Interviewer: The target is a DUF6908 domain-containing protein from Gammaproteobacteria: MRKTIYETNYDRLIKLGVIAKDGAMPKPYSKSHTNGFMDLVLERVEHMDDVSGNSGIAFSMAHYFRQNGDLCKDPEMVVIVYPALQMVEALTFEQSLPPIYQVVFPEPGKFYPQFRKELNGFLRLWLNNLIDQGHGNNWVENNP

The starting minibinder is: MGGLLIPSSKVEAFLSRLEKIPGWKFVREDEPDAINVRFLDDAGKTGLQVYLSRIDAGKRYKIQLAAATEPALEAQEKVLRINAEM

Here is the predicted structure of the unmutated complex.
Amino acid sequence: MRKTIYETNYDRLIKLGVIAKDGAMPKPYSKSHTNGFMDLVLERVEHMDDVSGNSGIAFSMAHYFRQNGDLCKDPEMVVIVYPALQMVEALTFEQSLPPIYQVVFPEPGKFYPQFRKELNGFLRLWLNNLIDQGHGNNWVENNP
Amino acid sequence: MGGLLIPSSKVEAFLSRLEKIPGWKFVREDEPDAINVRFLDDAGKTGLQVYLSRIDAGKRYKIQLAAATEPALEAQEKVLRINAEM
Repeated sequence: MRKTIYETNYDRLIKLGVIAKDGAMPKPYSKSHTNGFMDLVLERVEHMDDVSGNSGIAFSMAHYFRQNGDLCKDPEMVVIVYPALQMVEALTFEQSLPPIYQVVFPEPGKFYPQFRKELNGFLRLWLNNLIDQGHGNNWVENNP
Repeated sequence: MGGLLIPSSKVEAFLSRLEKIPGWKFVREDEPDAINVRFLDDAGKTGLQVYLSRIDAGKRYKIQLAAATEPALEAQEKVLRINAEM
């Protein structure tokens, strides 16, 4: 059987160094730097570990920029990792301009099928871009 | 919200306008339920991703964006302006 998108996105997180080959996660506040590109900011989001109805490790991935002094997201995604399954899935998508916020799971164990498809598809393409840009080779601790 | 949706009847005109944005190589990849657009810099790296998902029984596309560089933020702003005009 072919790997699912949830399994291939997990493999992409390994390539980015977000997840070690043994399943270990980076520090809860980390930033990947690659010359010429916006930093990729990683943040542990413990309060979302159960929102899918299955327990996992939730974290955000984001690019930020400033507009008129305001810190803006472009985008932020919260994802949840299931290390025992070697799977990851999107929980949310957010951008600041224009303001958008989408959730896959309105309640544990319930999901919007179209958002699930769209957000995991977008995550696939975004992770591929991040890998191609050279992210994952220079993770540093990022204290907010 | 005009910056996030486009009627399917207008998507080809929208993409034609995106292709004319100067300073980037426009790459389009059609998928069964989506169109992935990437604006590549001179090194062939993606500076702006524009992901169009087919929704509402095929009547509309949802637009999701990711800018990777500061110059790509200018391109993103142009994409949003074009979408709002249509």

Designer: All structures and binding outcomes here are computed predictions, not laboratory measurements.

Interviewer: Would M1W with Q76K mature the binder's affinity?

Designer: No, predicted affinity stays flat, so the starting design remains the parent. Binder loop residue M1 only grazes target I100, whereas tryptophan rests against target Q102 and F115. On the binder's second helix, lysine turns Q76's hydrogen bond with target D74 into a salt bridge. Binder T46 loses its backbone hydrogen bond to target Q133, possibly offsetting those gains.

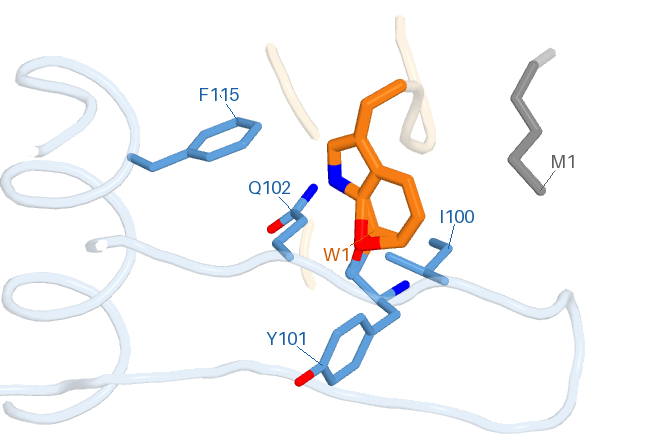
M1W near target I100, Q102 and F115, with the old side chain gray, the new one orange and target residues blue. The close-ups each come from a single predicted structure, whose polar contacts are dashed; the text follows the consensus of the predictions, so the two can differ.

Interviewer: After I55H and L73S, does the binder hold on more or less avidly?

Designer: Apparently neither; modelled binding looks unchanged, and the parent stays. On the binder's fourth strand, histidine keeps I55's contact with target Q114 and hydrogen-bonds to target Q114 and E118. On the helix, serine gives up L73's packing against target F65. The polar gain and hydrophobic loss may cancel.

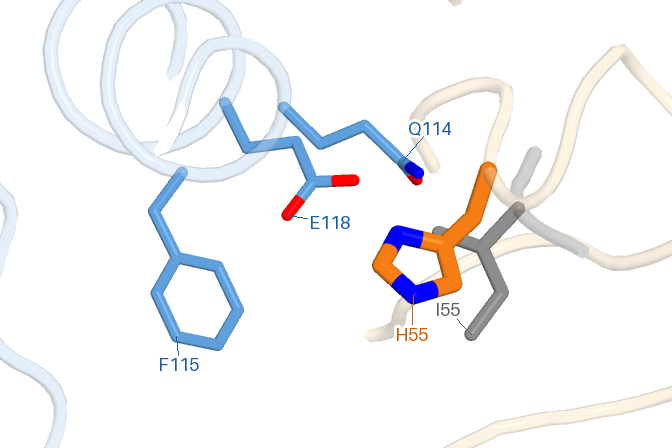
I55H beside target Q114, F115 and E118.

Interviewer: How do you rate L65M with Q76K?

Designer: Highly beneficial, by prediction, and this variant becomes the parent. K76 again pairs its positive charge with target D74. On the binder's fifth strand, M65 only skirts target P75, F93 and F122, as leucine did, but neighboring A66 now meets target W126. Since Q76K brought no net gain alongside M1W, the salt bridge alone can't take the credit.

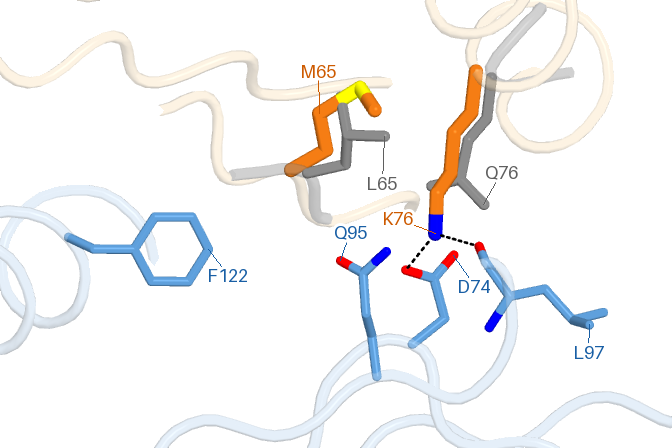
L65M and Q76K with target D74, Q95, L97 and F122.

Interviewer: Do R38L and T69L hurt or help?

Designer: They hurt predicted binding badly. Binder strand position 38 hardly reaches target N129 either way, and leucine at loop position 69 lies against target F37 as threonine did. However, binder K45 and T46 lose hydrogen bonds to target D132 and Q133, suggesting that the changes unsettle their loop.

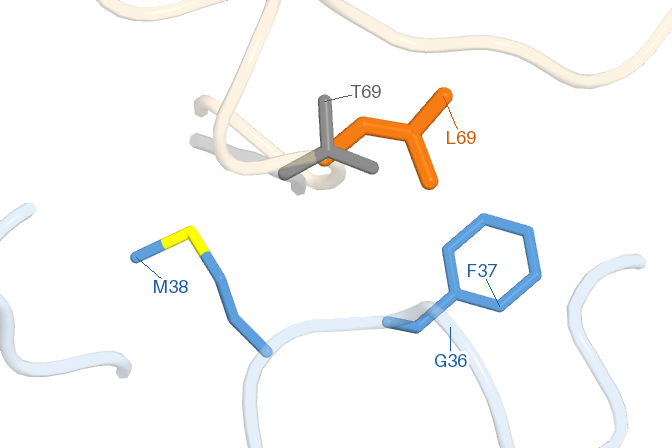
T69L beside target G36, F37 and M38.

Interviewer: Would a variant with T46V and M65F bind any differently from the parent?

Designer: Essentially no differently in the prediction, so neither is kept. Valine preserves T46's packing against target N129 but has no hydroxyl to hydrogen-bond with it. Binder F65 gains contact with target P98 and a backbone hydrogen bond to target Q95, while the binder's fourth strand loses some contacts, perhaps an even trade.

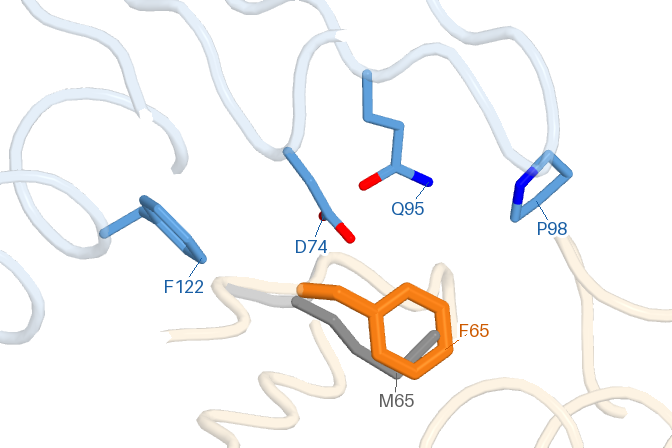
M65F among target D74, Q95, P98 and F122.

Interviewer: Which way do D41N and T69S shift affinity?

Designer: Upward; affinity is expected to rise, and this is the new parent. Binder loop position 41 sheds a negative charge but still only brushes target F37. Serine gives up T69's packing against that ring and sits lightly by target G36 and M38. With contacts lost overall, they don't explain the gain.

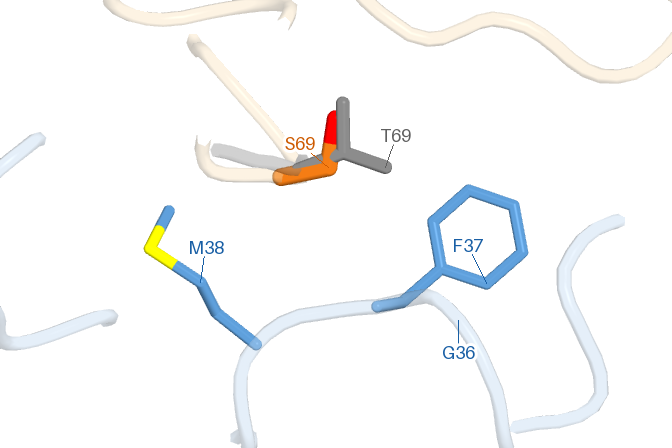
T69S beside target G36, F37 and M38.

Interviewer: Would A66G with K76Y count as affinity-maturing?

Designer: No, the pair sharply erodes predicted affinity. Binder A66 nestles its methyl group against target P75, F122 and W126; glycine removes that packing and may loosen the strand. Binder Y76 hydrogen-bonds to target D74 and leans on target L97, but cannot form lysine's salt bridge. Either loss could matter.

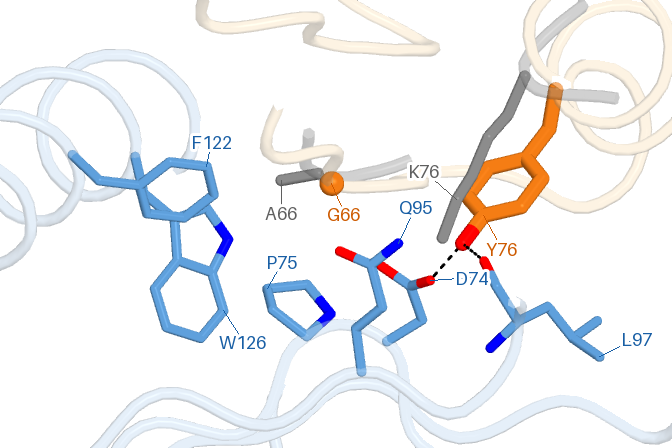
A66G and K76Y with target D74, P75, L97, F122 and W126.

Interviewer: With G2N and L73K, is binding more or less avid?

Designer: Less avid, the prediction suggests. Binder loop position 2 goes from skimming target I100 to a backbone hydrogen bond with target Q102. Lysine keeps L73's contact with target F65 but loses the one with target D74. A charge may be unwelcome beside that aromatic ring.

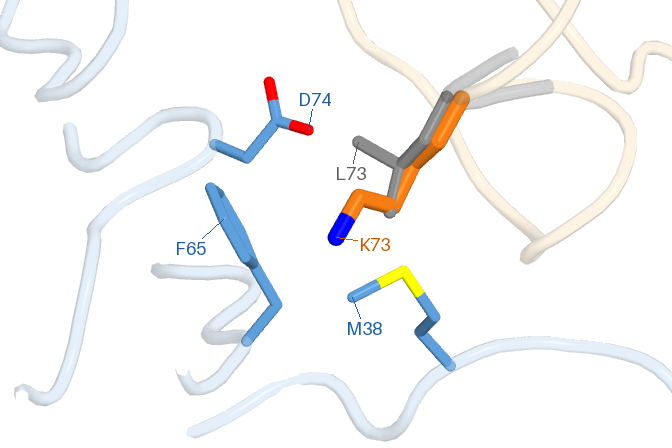
L73K near target M38, F65 and D74.

Interviewer: What is your rating of T46H with A66K?

Designer: Most likely very harmful to modelled binding. No reliable bound arrangement emerges, so the new contacts are unknown. In the parent, binder T46 hydrogen-bonds to target N129 and binder A66 sits against target P75, F122 and W126. A long, charged lysine plausibly fits that hydrophobic spot poorly, though histidine may contribute.

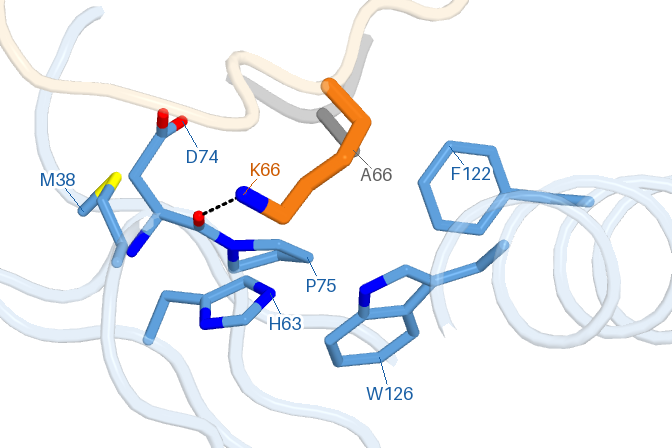
A66K with target D74, P75, F122 and W126.

Interviewer: Does A68I with S69R help or hurt?

Designer: It hurts greatly in the prediction, which again cannot place the binder with confidence. The parent's A68 touches target F37 and pairs backbone to backbone with target M38. A branched isoleucine next to a bulky arginine might prevent that close approach.

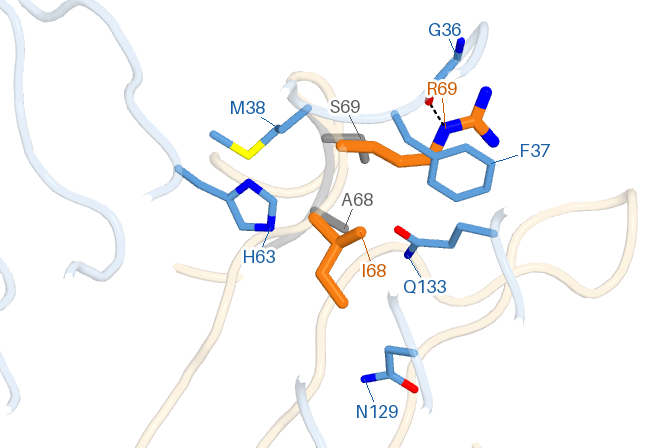
A68I and S69R with target F37, M38, N129 and Q133.

Interviewer: Would S69Y and L80M leave binding any different?

Designer: Yes, it is predicted to be far weaker. Unlike serine, binder Y69 presses against target F37, while helix residue M80 keeps leucine's contact with target P98. Binder L4 loses its packing with target I100, and binder T46 its backbone bond to target Q133. The added bulk may nudge the binder out of position.

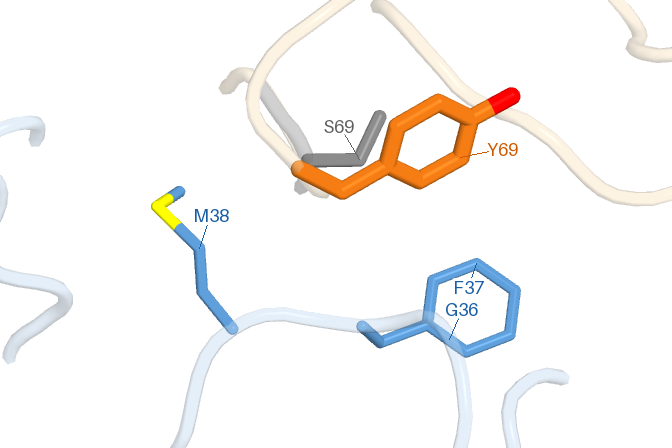
S69Y beside target G36, F37 and M38.

Interviewer: In which direction do R54P and K76M move affinity?

Designer: Downward; computed affinity drops steeply. Methionine resembles lysine in shape but lacks its charge, losing the salt bridge to target D74 and the hydrogen bond to target L97's backbone. Binder position 54 has little target contact either way, yet proline could distort its strand, and neighboring I55 does let go of target Q114.

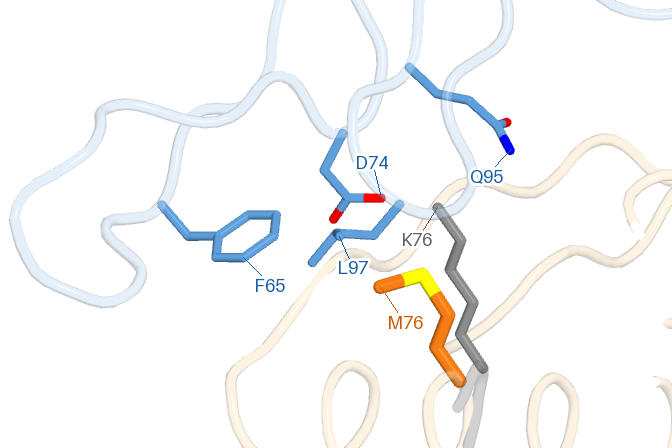
K76M near target F65, D74, Q95 and L97.

Interviewer: Do I6V and A43E mature affinity?

Designer: No, predicted affinity holds level, and the parent stays. Binder position 6, on the first strand, and position 43, in a loop, make no consistent target contact before or after. That probably explains why a trimmed side chain and an added charge matter so little.

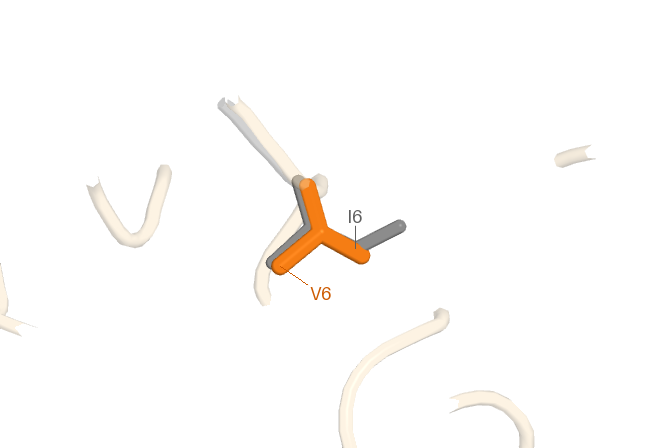
I6V, with no target residue close enough to draw.

Interviewer: After E31L and L73V, does it bind more or less avidly?

Designer: Neither, by prediction, so these aren't carried forward. Valine retains L73's hydrophobic contact with target F65. On the binder's second strand, leucine forfeits E31's salt bridge to target R124. That bridge may be dispensable, or new contacts from binder Q49 and Q64 may compensate.

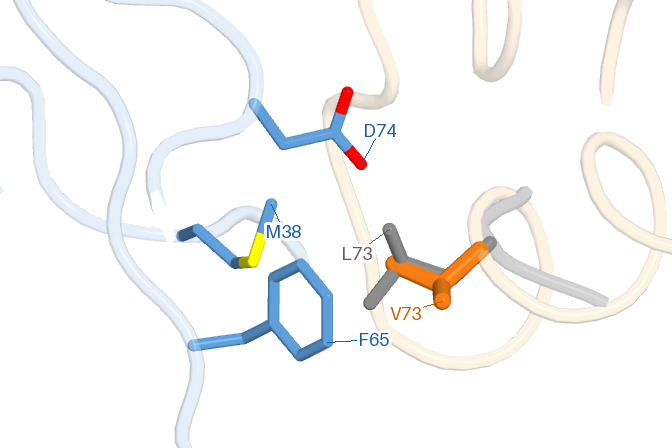
L73V near target M38, F65 and D74.

Interviewer: How would you rate N36L with A66F?

Designer: Very harmful to predicted binding. Binder strand position 36 meets target L125 either way. Phenylalanine keeps A66's partners and also reaches target N129, but binder D33, T46 and Q49 each lose contact elsewhere. The ring may wedge the surfaces apart where a methyl group lets them close.

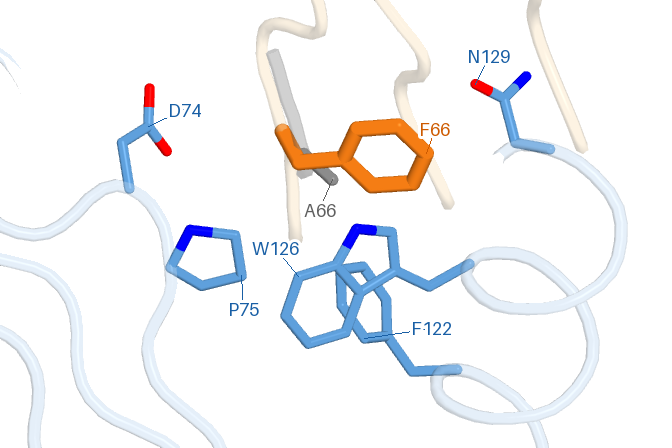
A66F among target P75, F122, W126 and N129.

Interviewer: Do T46N and Y51A help or hurt?

Designer: They hurt modelled binding. Asparagine preserves T46's hydrogen bonds to target N129 and Q133. On the binder's fourth strand, Y51 spreads across G121, F122 and L125 of a target helix, whereas alanine reaches only F122. Losing that broad cover seems the likelier cause, though the changes aren't separated.

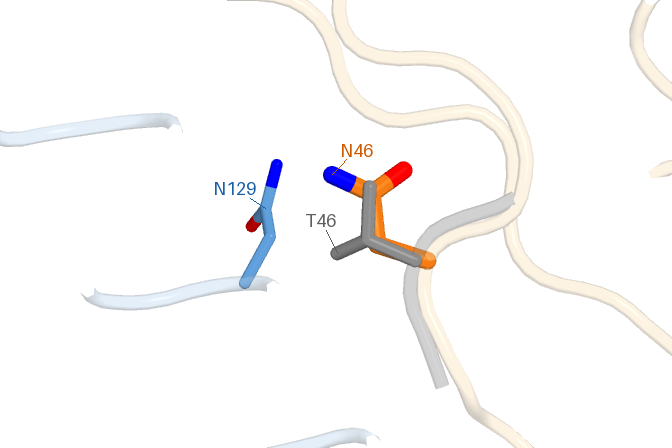
T46N beside target N129.

Interviewer: Would R38Y with S53D bind differently from the parent?

Designer: Yes, much more weakly, according to the prediction. Binder Y38 gains packing against target L125. On the fourth strand, S53 rests against target E118; aspartate there puts like charges together. It also forms a salt bridge with target K117 while binder D33 loses its own, so it may add repulsion while merely relocating an attraction.

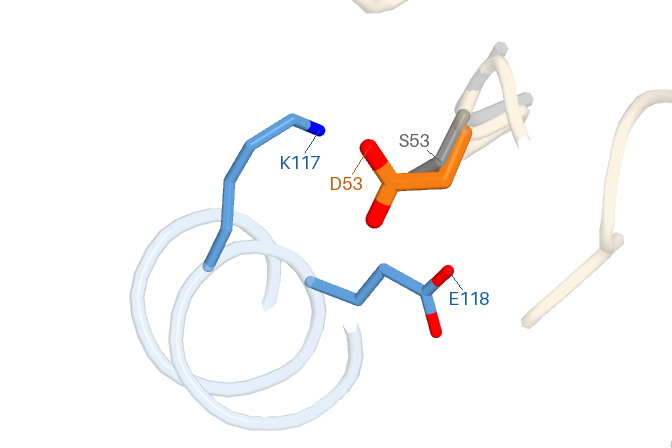
S53D beside target K117 and E118.

Interviewer: Where do D33F and A67E send affinity?

Designer: Downward, with a large drop expected. In a binder loop, phenylalanine keeps D33's packing against target K117 but loses the salt bridge. On the fifth strand, A67 only grazes target M38 and D74, while glutamate presses against both, bringing negative charges together. Both changes look electrostatically costly.

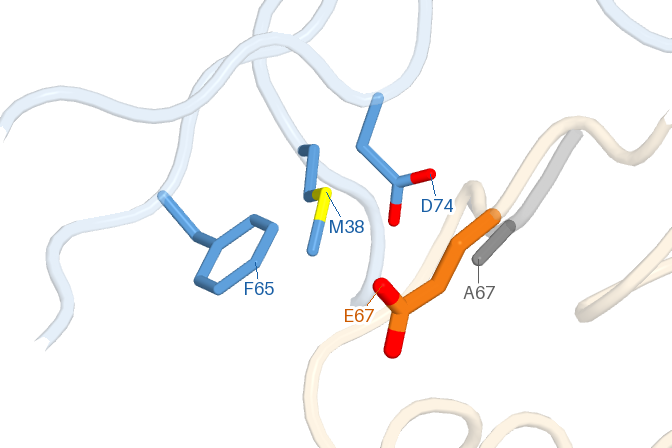
A67E near target M38, F65 and D74.

Interviewer: Would K62G with A68M be affinity-maturing?

Designer: Yes, predicted affinity rises greatly, and both are kept. Methionine preserves A68's backbone pairing with target M38 and trades contact with target F37 for W126, N129 and Q133; its flexible, unbranched chain may suit that reach. On the fifth strand, glycine gives up K62's bonds to target Q102 and E118. Elsewhere, binder K45 gains a salt bridge to target D132, and binder Q49 settles against target F122 and W126. Neither change can be credited alone.

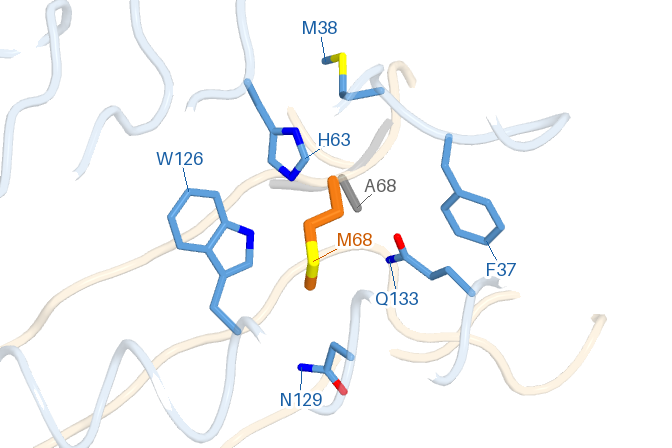
A68M among target F37, M38, W126, N129 and Q133.

Interviewer: Which design comes out best overall?

Designer: That variant, predicted to bind far better than the start. It carries D41N, K62G, L65M, A68M, T69S and Q76K: MGGLLIPSSKVEAFLSRLEKIPGWKFVREDEPDAINVRFLNDAGKTGLQVYLSRIDAGKRYGIQMAAMSEPALEAKEKVLRINAEM

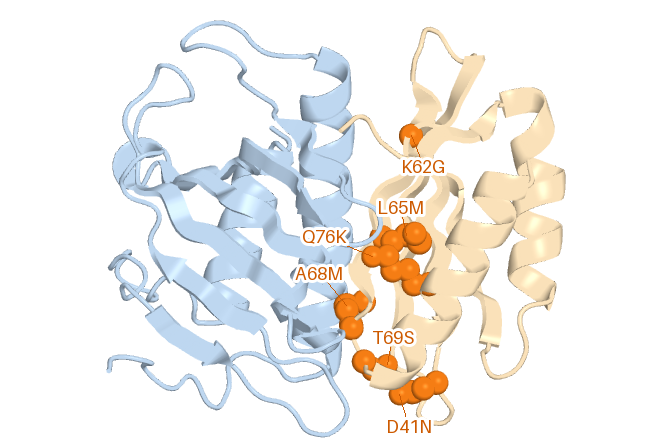
The final complex, with the target pale blue, the binder pale orange and side chains that differ from the start as orange spheres.

Interviewer: What does this target want from a binder?

Designer: The changes come in pairs, so each preference is an inference. The predictions favor covering the target helix around F122, L125 and W126 with well-sized binder side chains: an aromatic Y51, a small A66 and a flexible M68, supported by Q49 and Q64. Around these, they favor a positive K76 facing target D74, and binder K45 and T46 bonding to target N129, D132 and Q133. Binder position 69 does best small, and position 73 accepts leucine, valine or serine, though the lysine variant fares worse.

They disfavor glycine or bulk at binder position 66, large residues at 69, proline at strand position 54, and acidic residues at 53 or 67, which face target E118 and D74.